Substitutions in a minibinder against formamidopyrimidine-DNA glycosylase

The target is formamidopyrimidine-DNA glycosylase from the Parcubacteria group, or possibly one domain of it.

Target sequence: MPELPEVETTKRGLEKTVLGLAIKDVWTDLSTKDKRKRDTVANPRYFKVFKKEILNKKVISVERRAKNILINLSSGKTVLVHMKMTGYLFYGKNPKIKFAHVIFSLSNKYYLVFSDIRKFGKITLLDTKTAHDTKHLNNVGPEPLEKQFTITNLKLVKDPRARLKQF

Starting binder: QPPNYIFLSRDMRRILRDFREFVENGGSPEQFYNLLMAFLADDDDDDGDEEPPEEDFIEVMRELLEIQREQDAFFASLQ

Folding the sequences together gives this model.
Amino acid sequence: MPELPEVETTKRGLEKTVLGLAIKDVWTDLSTKDKRKRDTVANPRYFKVFKKEILNKKVISVERRAKNILINLSSGKTVLVHMKMTGYLFYGKNPKIKFAHVIFSLSNKYYLVFSDIRKFGKITLLDTKTAHDTKHLNNVGPEPLEKQFTITNLKLVKDPRARLKQF
Amino acid sequence: QPPNYIFLSRDMRRILRDFREFVENGGSPEQFYNLLMAFLADDDDDDGDEEPPEEDFIEVMRELLEIQREQDAFFASLQ
Repeated sequence: MPELPEVETTKRGLEKTVLGLAIKDVWTDLSTKDKRKRDTVANPRYFKVFKKEILNKKVISVERRAKNILINLSSGKTVLVHMKMTGYLFYGKNPKIKFAHVIFSLSNKYYLVFSDIRKFGKITLLDTKTAHDTKHLNNVGPEPLEKQFTITNLKLVKDPRARLKQF
Repeated sequence: QPPNYIFLSRDMRRILRDFREFVENGGSPEQFYNLLMAFLADDDDDDGDEEPPEEDFIEVMRELLEIQREQDAFFASLQ
């Protein structure tokens, strides 16, 4: 299977693009009253502090822990990005992409864009010291026992003998 | 200048692969959209957002496939 390293290649690609860059601006269209999201960029009051804390800070490293991406900053803070089912990060010159919810403007005039087709992930700011504590990440728990959209379910629907509008 | 890059969630990688295979096997992108939206609607109690426009979804899926192909070719050329 020559494609097994592609997960690591995608992660390494993000490292090769954002490492050493400073964050010059951040934008979001997220705004929610959900109290469970109080300590995320989806809370406008939190976002104002978040933005102040990350402006002009350099990306010193990027890590992946399960569904989380950790962007460690020169200030000793870490941007935690938790990705949901339809979430993705985009790096490029054009920040006007569909489903963009958080846009980081970078010092090389490129953008790092958090997008999600339907559900929001979360973006929050952590102290790097506590962000690297395995107890914080080990207590994330296993993925929920949620229904998965998989090729197996899709193959059952798309089989010519069983082609249906539903699963 | 670095090319465009995407970093996909595990689930989004599966969805993108399934979209590619579904269309390559003669399925319509519109059928895939309807199947995915129906699947996601079963768990929509947490989701207050409206469904994405079908045309925008299909456009994004095609764009992500192209970026992924370009990204893979770029890293292969470095080996």

All structures and binding effects described here are predicted by computation, and none has been measured.

1. Q: With the starting binder as the reference, what does tyrosine in place of Phe75 do?

A: Predicted affinity is about the same, so the reference stays. In the binder's third helix, Phe75 rests against target Gly13 and Lys16. Tyrosine adds a hydrogen bond to the Gly13 backbone but gives up Lys16, which may be an even trade.

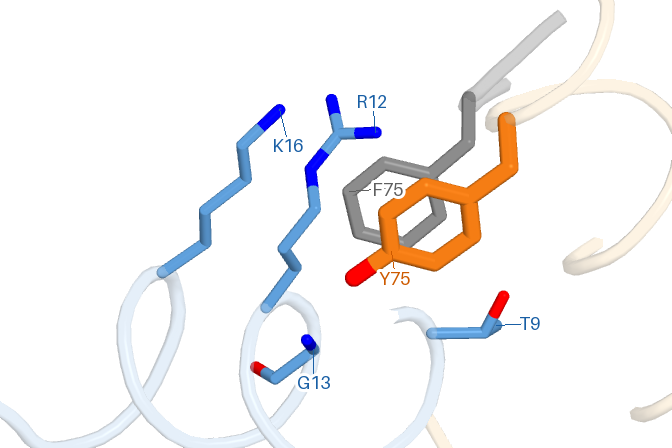
Tyrosine in place of Phe75 near target Gly13 and Lys16, with the old side chain gray, the new one orange and target residues blue. Only one of the repeated predictions is pictured each time, with dashes for its possible hydrogen bonds; only those that persist from model to model count as bonds in the text.

2. Q: How does a mutant with glycine in place of Leu35 and glutamate in place of Asp56 fare?

A: It matches the reference in silico and is not kept. Binder position 35, in the second helix, only grazes target Phe149 and Leu154 with either residue. In the third helix, glutamate loosens the contact that Asp56 makes with target Lys98 and Phe99, apparently at little cost.

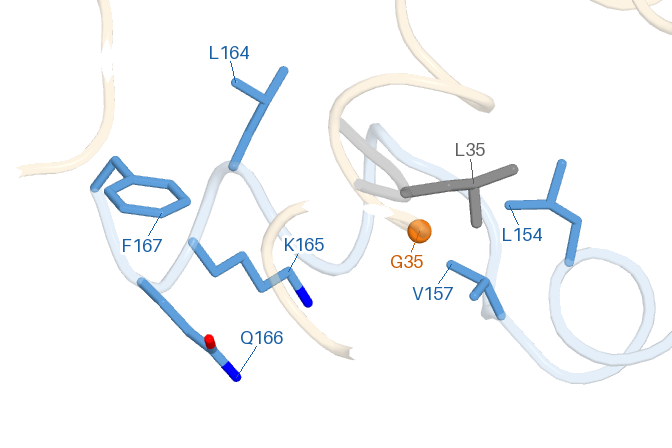
Glycine in place of Leu35, with target Leu154, Val157 and Phe167.

3. Q: What follows from alanine in place of Asp47?

A: The predicted effect is neutral, and the reference stands. Neither residue at this binder loop position holds a lasting contact with the target. Nearby, binder Asp44 gains salt bridges to target Arg118 and Lys119, without evident benefit.

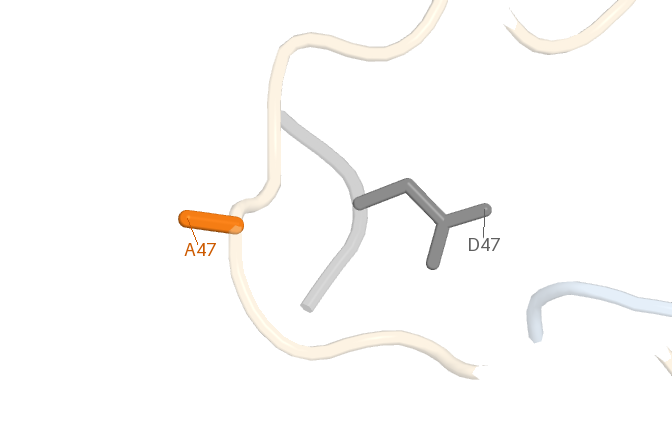
Alanine in place of Asp47, with the old binder overlaid on the new pose and no target residue near enough to draw.

4. Q: What about glutamine in place of Phe7 and glutamate in place of Asp49?

A: The pair is computed to be neutral and is set aside. On the binder's strand, Phe7 touches target Thr10, Leu14 and Leu89, whereas glutamine lies against Arg64 and Leu89. The backbone hydrogen bond to Leu89 survives, which may explain why losing the ring is tolerated. Binder loop position 49 only brushes target Arg118 either way.

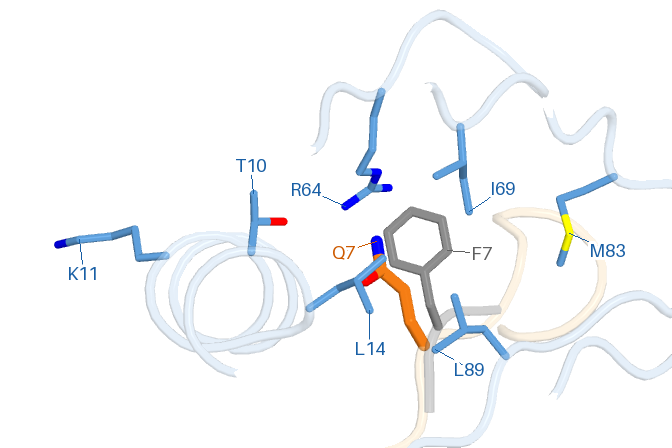
Glutamine in place of Phe7, among target Thr10, Leu14, Arg64 and Leu89.

5. Q: How do lysine in place of Arg14 and glutamate in place of Asp47 compare with the reference?

A: Expected affinity hardly moves, and neither is adopted. Both preserve charge at peripheral binder positions: 14, in the first helix, skims the target around Gln148, and 47 still has no stable partner.

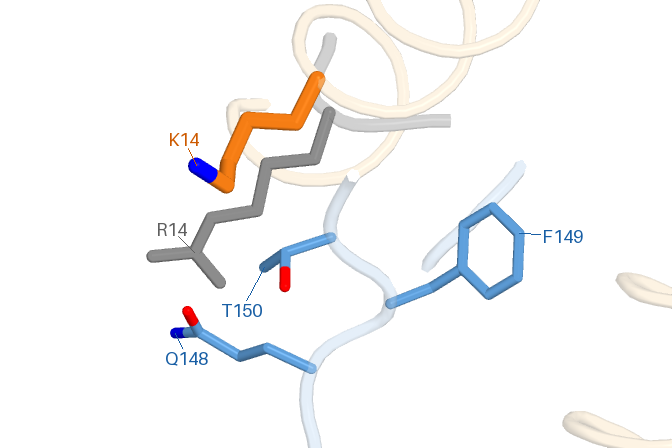
Lysine in place of Arg14, beside target Gln148, Phe149 and Thr150.

6. Q: What is the effect of glutamine in place of Asn4?

A: It is expected to enhance affinity, and this mutant becomes the reference. Both amides, just ahead of the binder's strand, lie against target Phe90. With glutamine, binder Ile6 also meets Phe90, and binder Asp45 forms a salt bridge with target Lys84. The extra methylene may let the strand settle better against the aromatic ring.

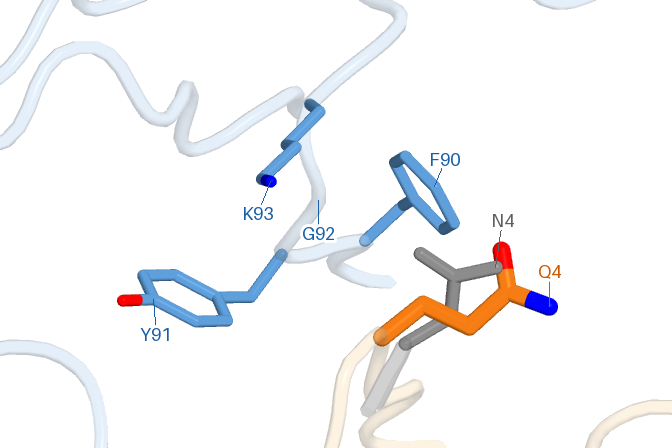
Glutamine in place of Asn4, near target Phe90, Tyr91 and Lys93.

7. Q: What is the effect of aspartate in place of Gln4?

A: It is expected to reduce affinity, so Gln4 stays. Aspartate still touches target Phe90, but binder Ile6 no longer does. Asparagine and aspartate are both shorter than glutamine and both lack that Ile6 contact, suggesting that length matters. A charge beside the ring may also be costly.

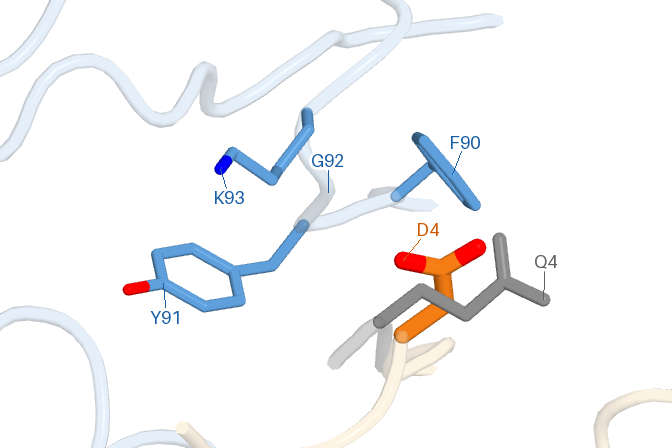
Aspartate in place of Gln4, near target Phe90, Tyr91 and Lys93.

8. Q: What happens with lysine in place of Arg14 and serine in place of Asp42?

A: The mutant performs about like the reference in silico and is dropped. Lysine loses the hydrogen bond that Arg14 now makes to target Gln148. In the binder's second helix, serine replaces a salt bridge to target Lys147 with hydrogen bonding, which may compensate.

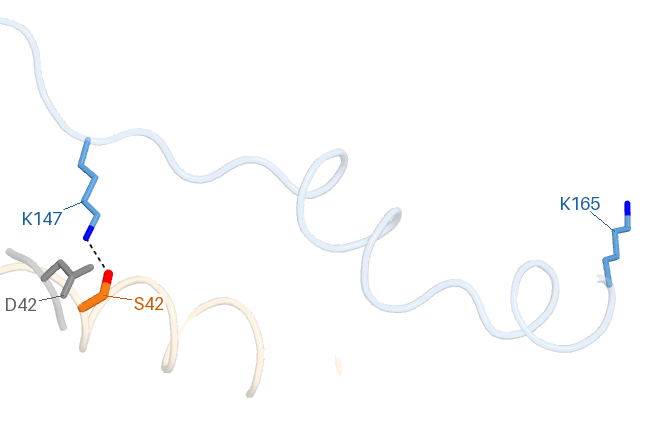
Serine in place of Asp42, with target Lys147 and Lys165.

9. Q: How does the binder respond to tryptophan in place of Leu35 and glutamine in place of Leu40?

A: The pair is computed to be unfavorable, leaving the reference unchanged. Leu35 now nestles against target Phe149 and Leu154, and tryptophan retains only Leu154. Leu40 lies along target Arg118, whereas glutamine hydrogen-bonds to it and leans on target Met85. The salt bridge from binder Asp42 to target Lys147 also disappears. Added bulk or polarity may unsettle the second helix, but neither substitution can be blamed alone.

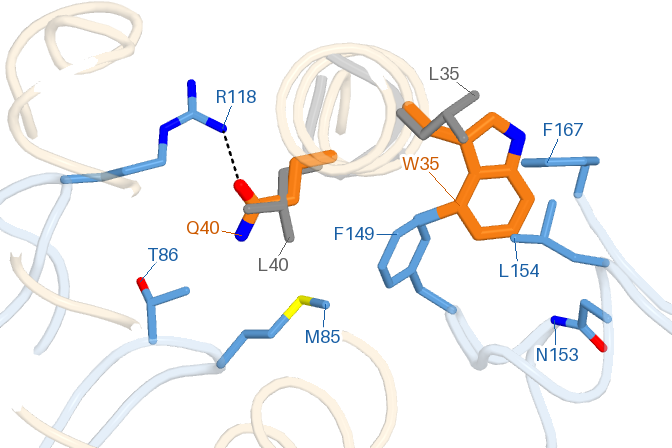
Tryptophan in place of Leu35 and glutamine in place of Leu40, with target Met85, Arg118, Phe149 and Leu154.

10. Q: What comes of proline in place of Leu8 and proline in place of Arg10?

A: This mutant outperforms the reference in silico and replaces it. Binder position 8 leaves target Tyr88, and its backbone hydrogen-bonds to target Arg64. Position 10, formerly in slight contact with target Glu143, now rests on Arg64 too. Between them, binder Ser9 gains a hydrogen bond to the backbone of target Lys84. Proline restricts backbone motion, so the pair may hold the junction of strand and first helix in a suitable shape.

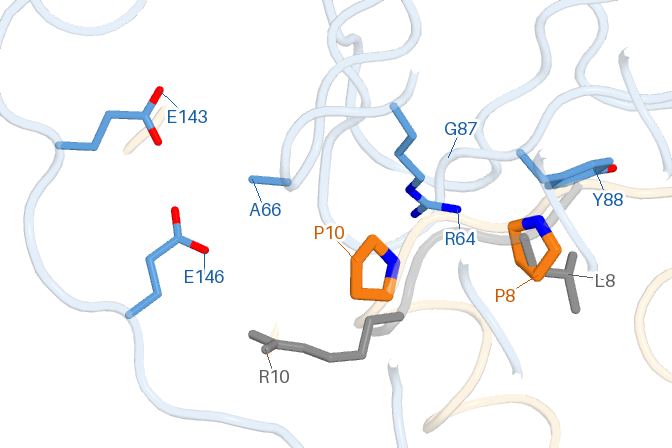
Prolines in place of Leu8 and Arg10, with target Arg64, Tyr88 and Glu143.

11. Q: What does asparagine in place of Asp18 do?

A: No clear change in affinity is predicted, and Asp18 remains. This first-helix aspartate touches target Thr150 and Ile151 and hydrogen-bonds to the Ile151 backbone, while asparagine merely grazes target Leu154. New contacts from binder Met12 to target Tyr88 and Ile117 may offset the loss.

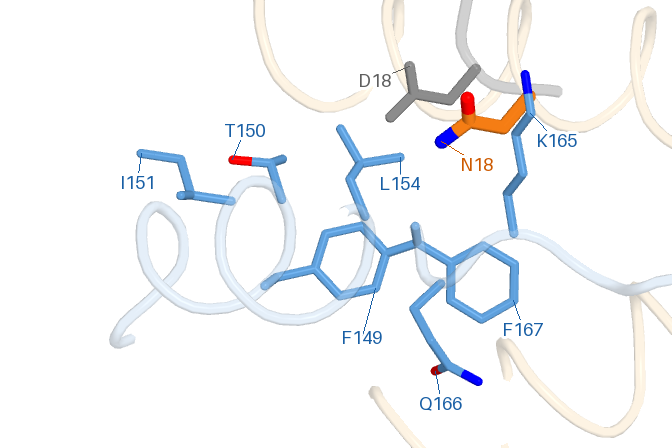
Asparagine in place of Asp18, near target Thr150, Ile151 and Leu154.

12. Q: How does a mutant with glutamine in place of both Leu64 and Phe75 fare?

A: It underperforms in silico and is discarded. Binder Gln64 keeps contact with target Tyr88 and adds a hydrogen bond. Phe75 covers target Thr9, Arg12 and Gly13 in the reference, but Gln75 scarcely reaches Lys16. Losing the ring is a plausible cause, since tyrosine is tolerated there, although neither glutamine is tested alone.

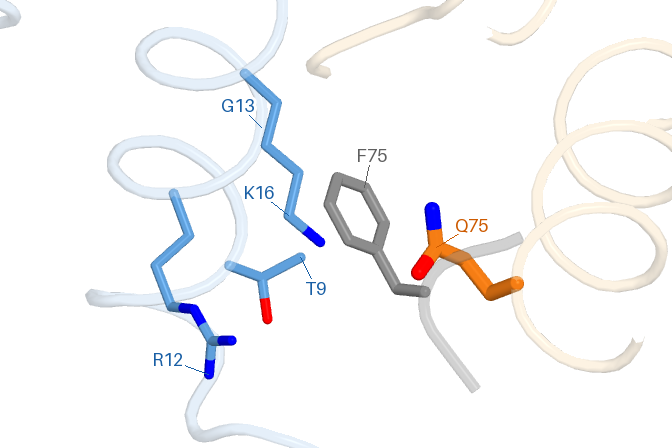
Glutamine in place of Phe75, with target Thr9, Arg12, Gly13 and Lys16.

13. Q: What about isoleucine in place of both Gln1 and Leu36?

A: The predicted effect is negative, and the reference holds. The binder's first residue loses only a faint contact with target Tyr110. In the second helix, position 36 loses target Phe149, as does binder Phe32. Isoleucine branches closer to the backbone than leucine and may fit this patch poorly, though the pairing leaves that uncertain.

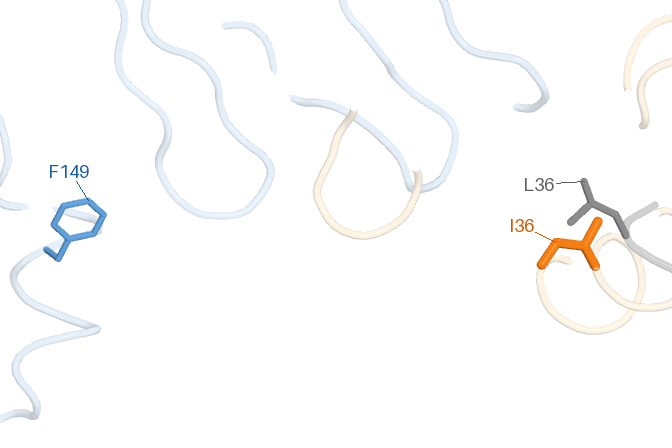
Isoleucine in place of Leu36, with target Phe149.

14. Q: What follows from phenylalanine in place of Tyr5 and glycine in place of Asp49?

A: The pair is computed to be favorable and gives a new reference. On the binder's strand, Phe5 keeps tyrosine's contacts with target Thr17 and Tyr91, including the backbone hydrogen bond to Tyr91. Binder Gly49 keeps the backbone bonding that Asp49 now has with target Arg118, but loses target Phe120. An electrostatic repulsion between binder Arg13 and target Arg64 also goes. These contacts do not clearly explain the gain or assign it to either substitution.

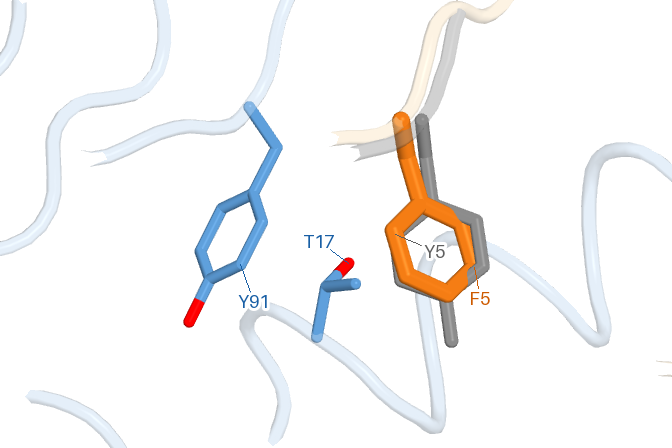
Phenylalanine in place of Tyr5, with target Thr17 and Tyr91.

15. Q: What happens with histidine in place of Asp11 and leucine in place of Ile15?

A: Computed affinity is essentially unchanged, so neither is retained. In the binder's first helix, histidine loses the salt bridge to target Lys67 but also removes a negative charge near target Glu146, effects that may cancel. Position 15 exchanges one nonpolar target partner, Met85, for another, Phe149.

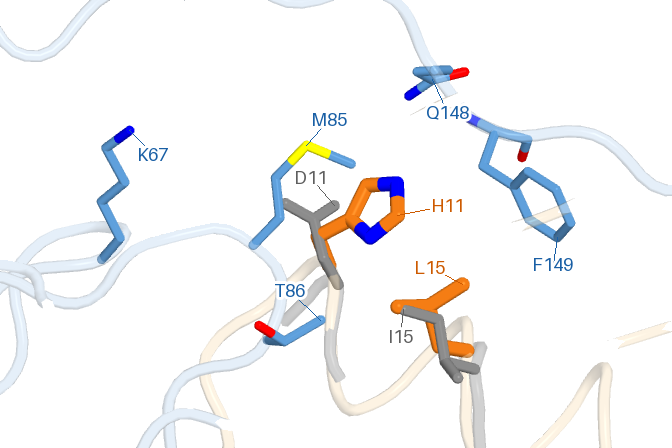
Histidine in place of Asp11 and leucine in place of Ile15, with target Lys67, Met85 and Phe149.

The best design is mutant 14, which carries Gln4, Phe5, Pro8, Pro10 and Gly49. It far outperforms the starting binder in silico, and its interface is predicted with confidence.

Final binder: QPPQFIFPSPDMRRILRDFREFVENGGSPEQFYNLLMAFLADDDDDDGGEEPPEEDFIEVMRELLEIQREQDAFFASLQ

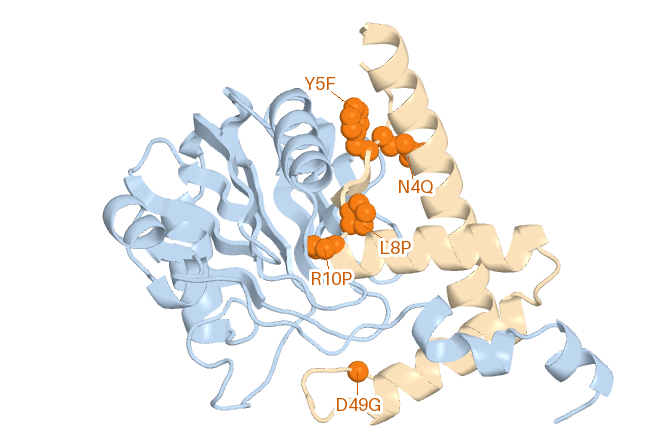
The final complex, with the target pale blue, the binder pale orange and side chains that differ from the start as orange spheres.

The predictions favor a binder whose strand pairs with the backbone of target Tyr91 and Leu89 through positions 5 and 7, followed by Ser9 and Met12 hydrogen-bonding around target Met85. They prefer glutamine at binder position 4 against target Phe90, prolines at 8 and 10 together, and Phe5 together with Gly49. Nonpolar helix residues complete the interface: binder Phe32, Leu36 and Phe39 on target Phe149, Leu40 on Met85 and Arg118, Leu64 on Tyr88, and an aromatic ring at 75 over Gly13. The binder's acidic loop faces target lysines and arginines, though individual salt bridges often come and go with little predicted effect.

The predictions disfavor aspartate at binder position 4 and the pairs Trp35 with Gln40, Gln64 with Gln75, and Ile1 with Ile36. Those pairs suggest preserving both the shape and the nonpolar character of the helix faces that meet the target.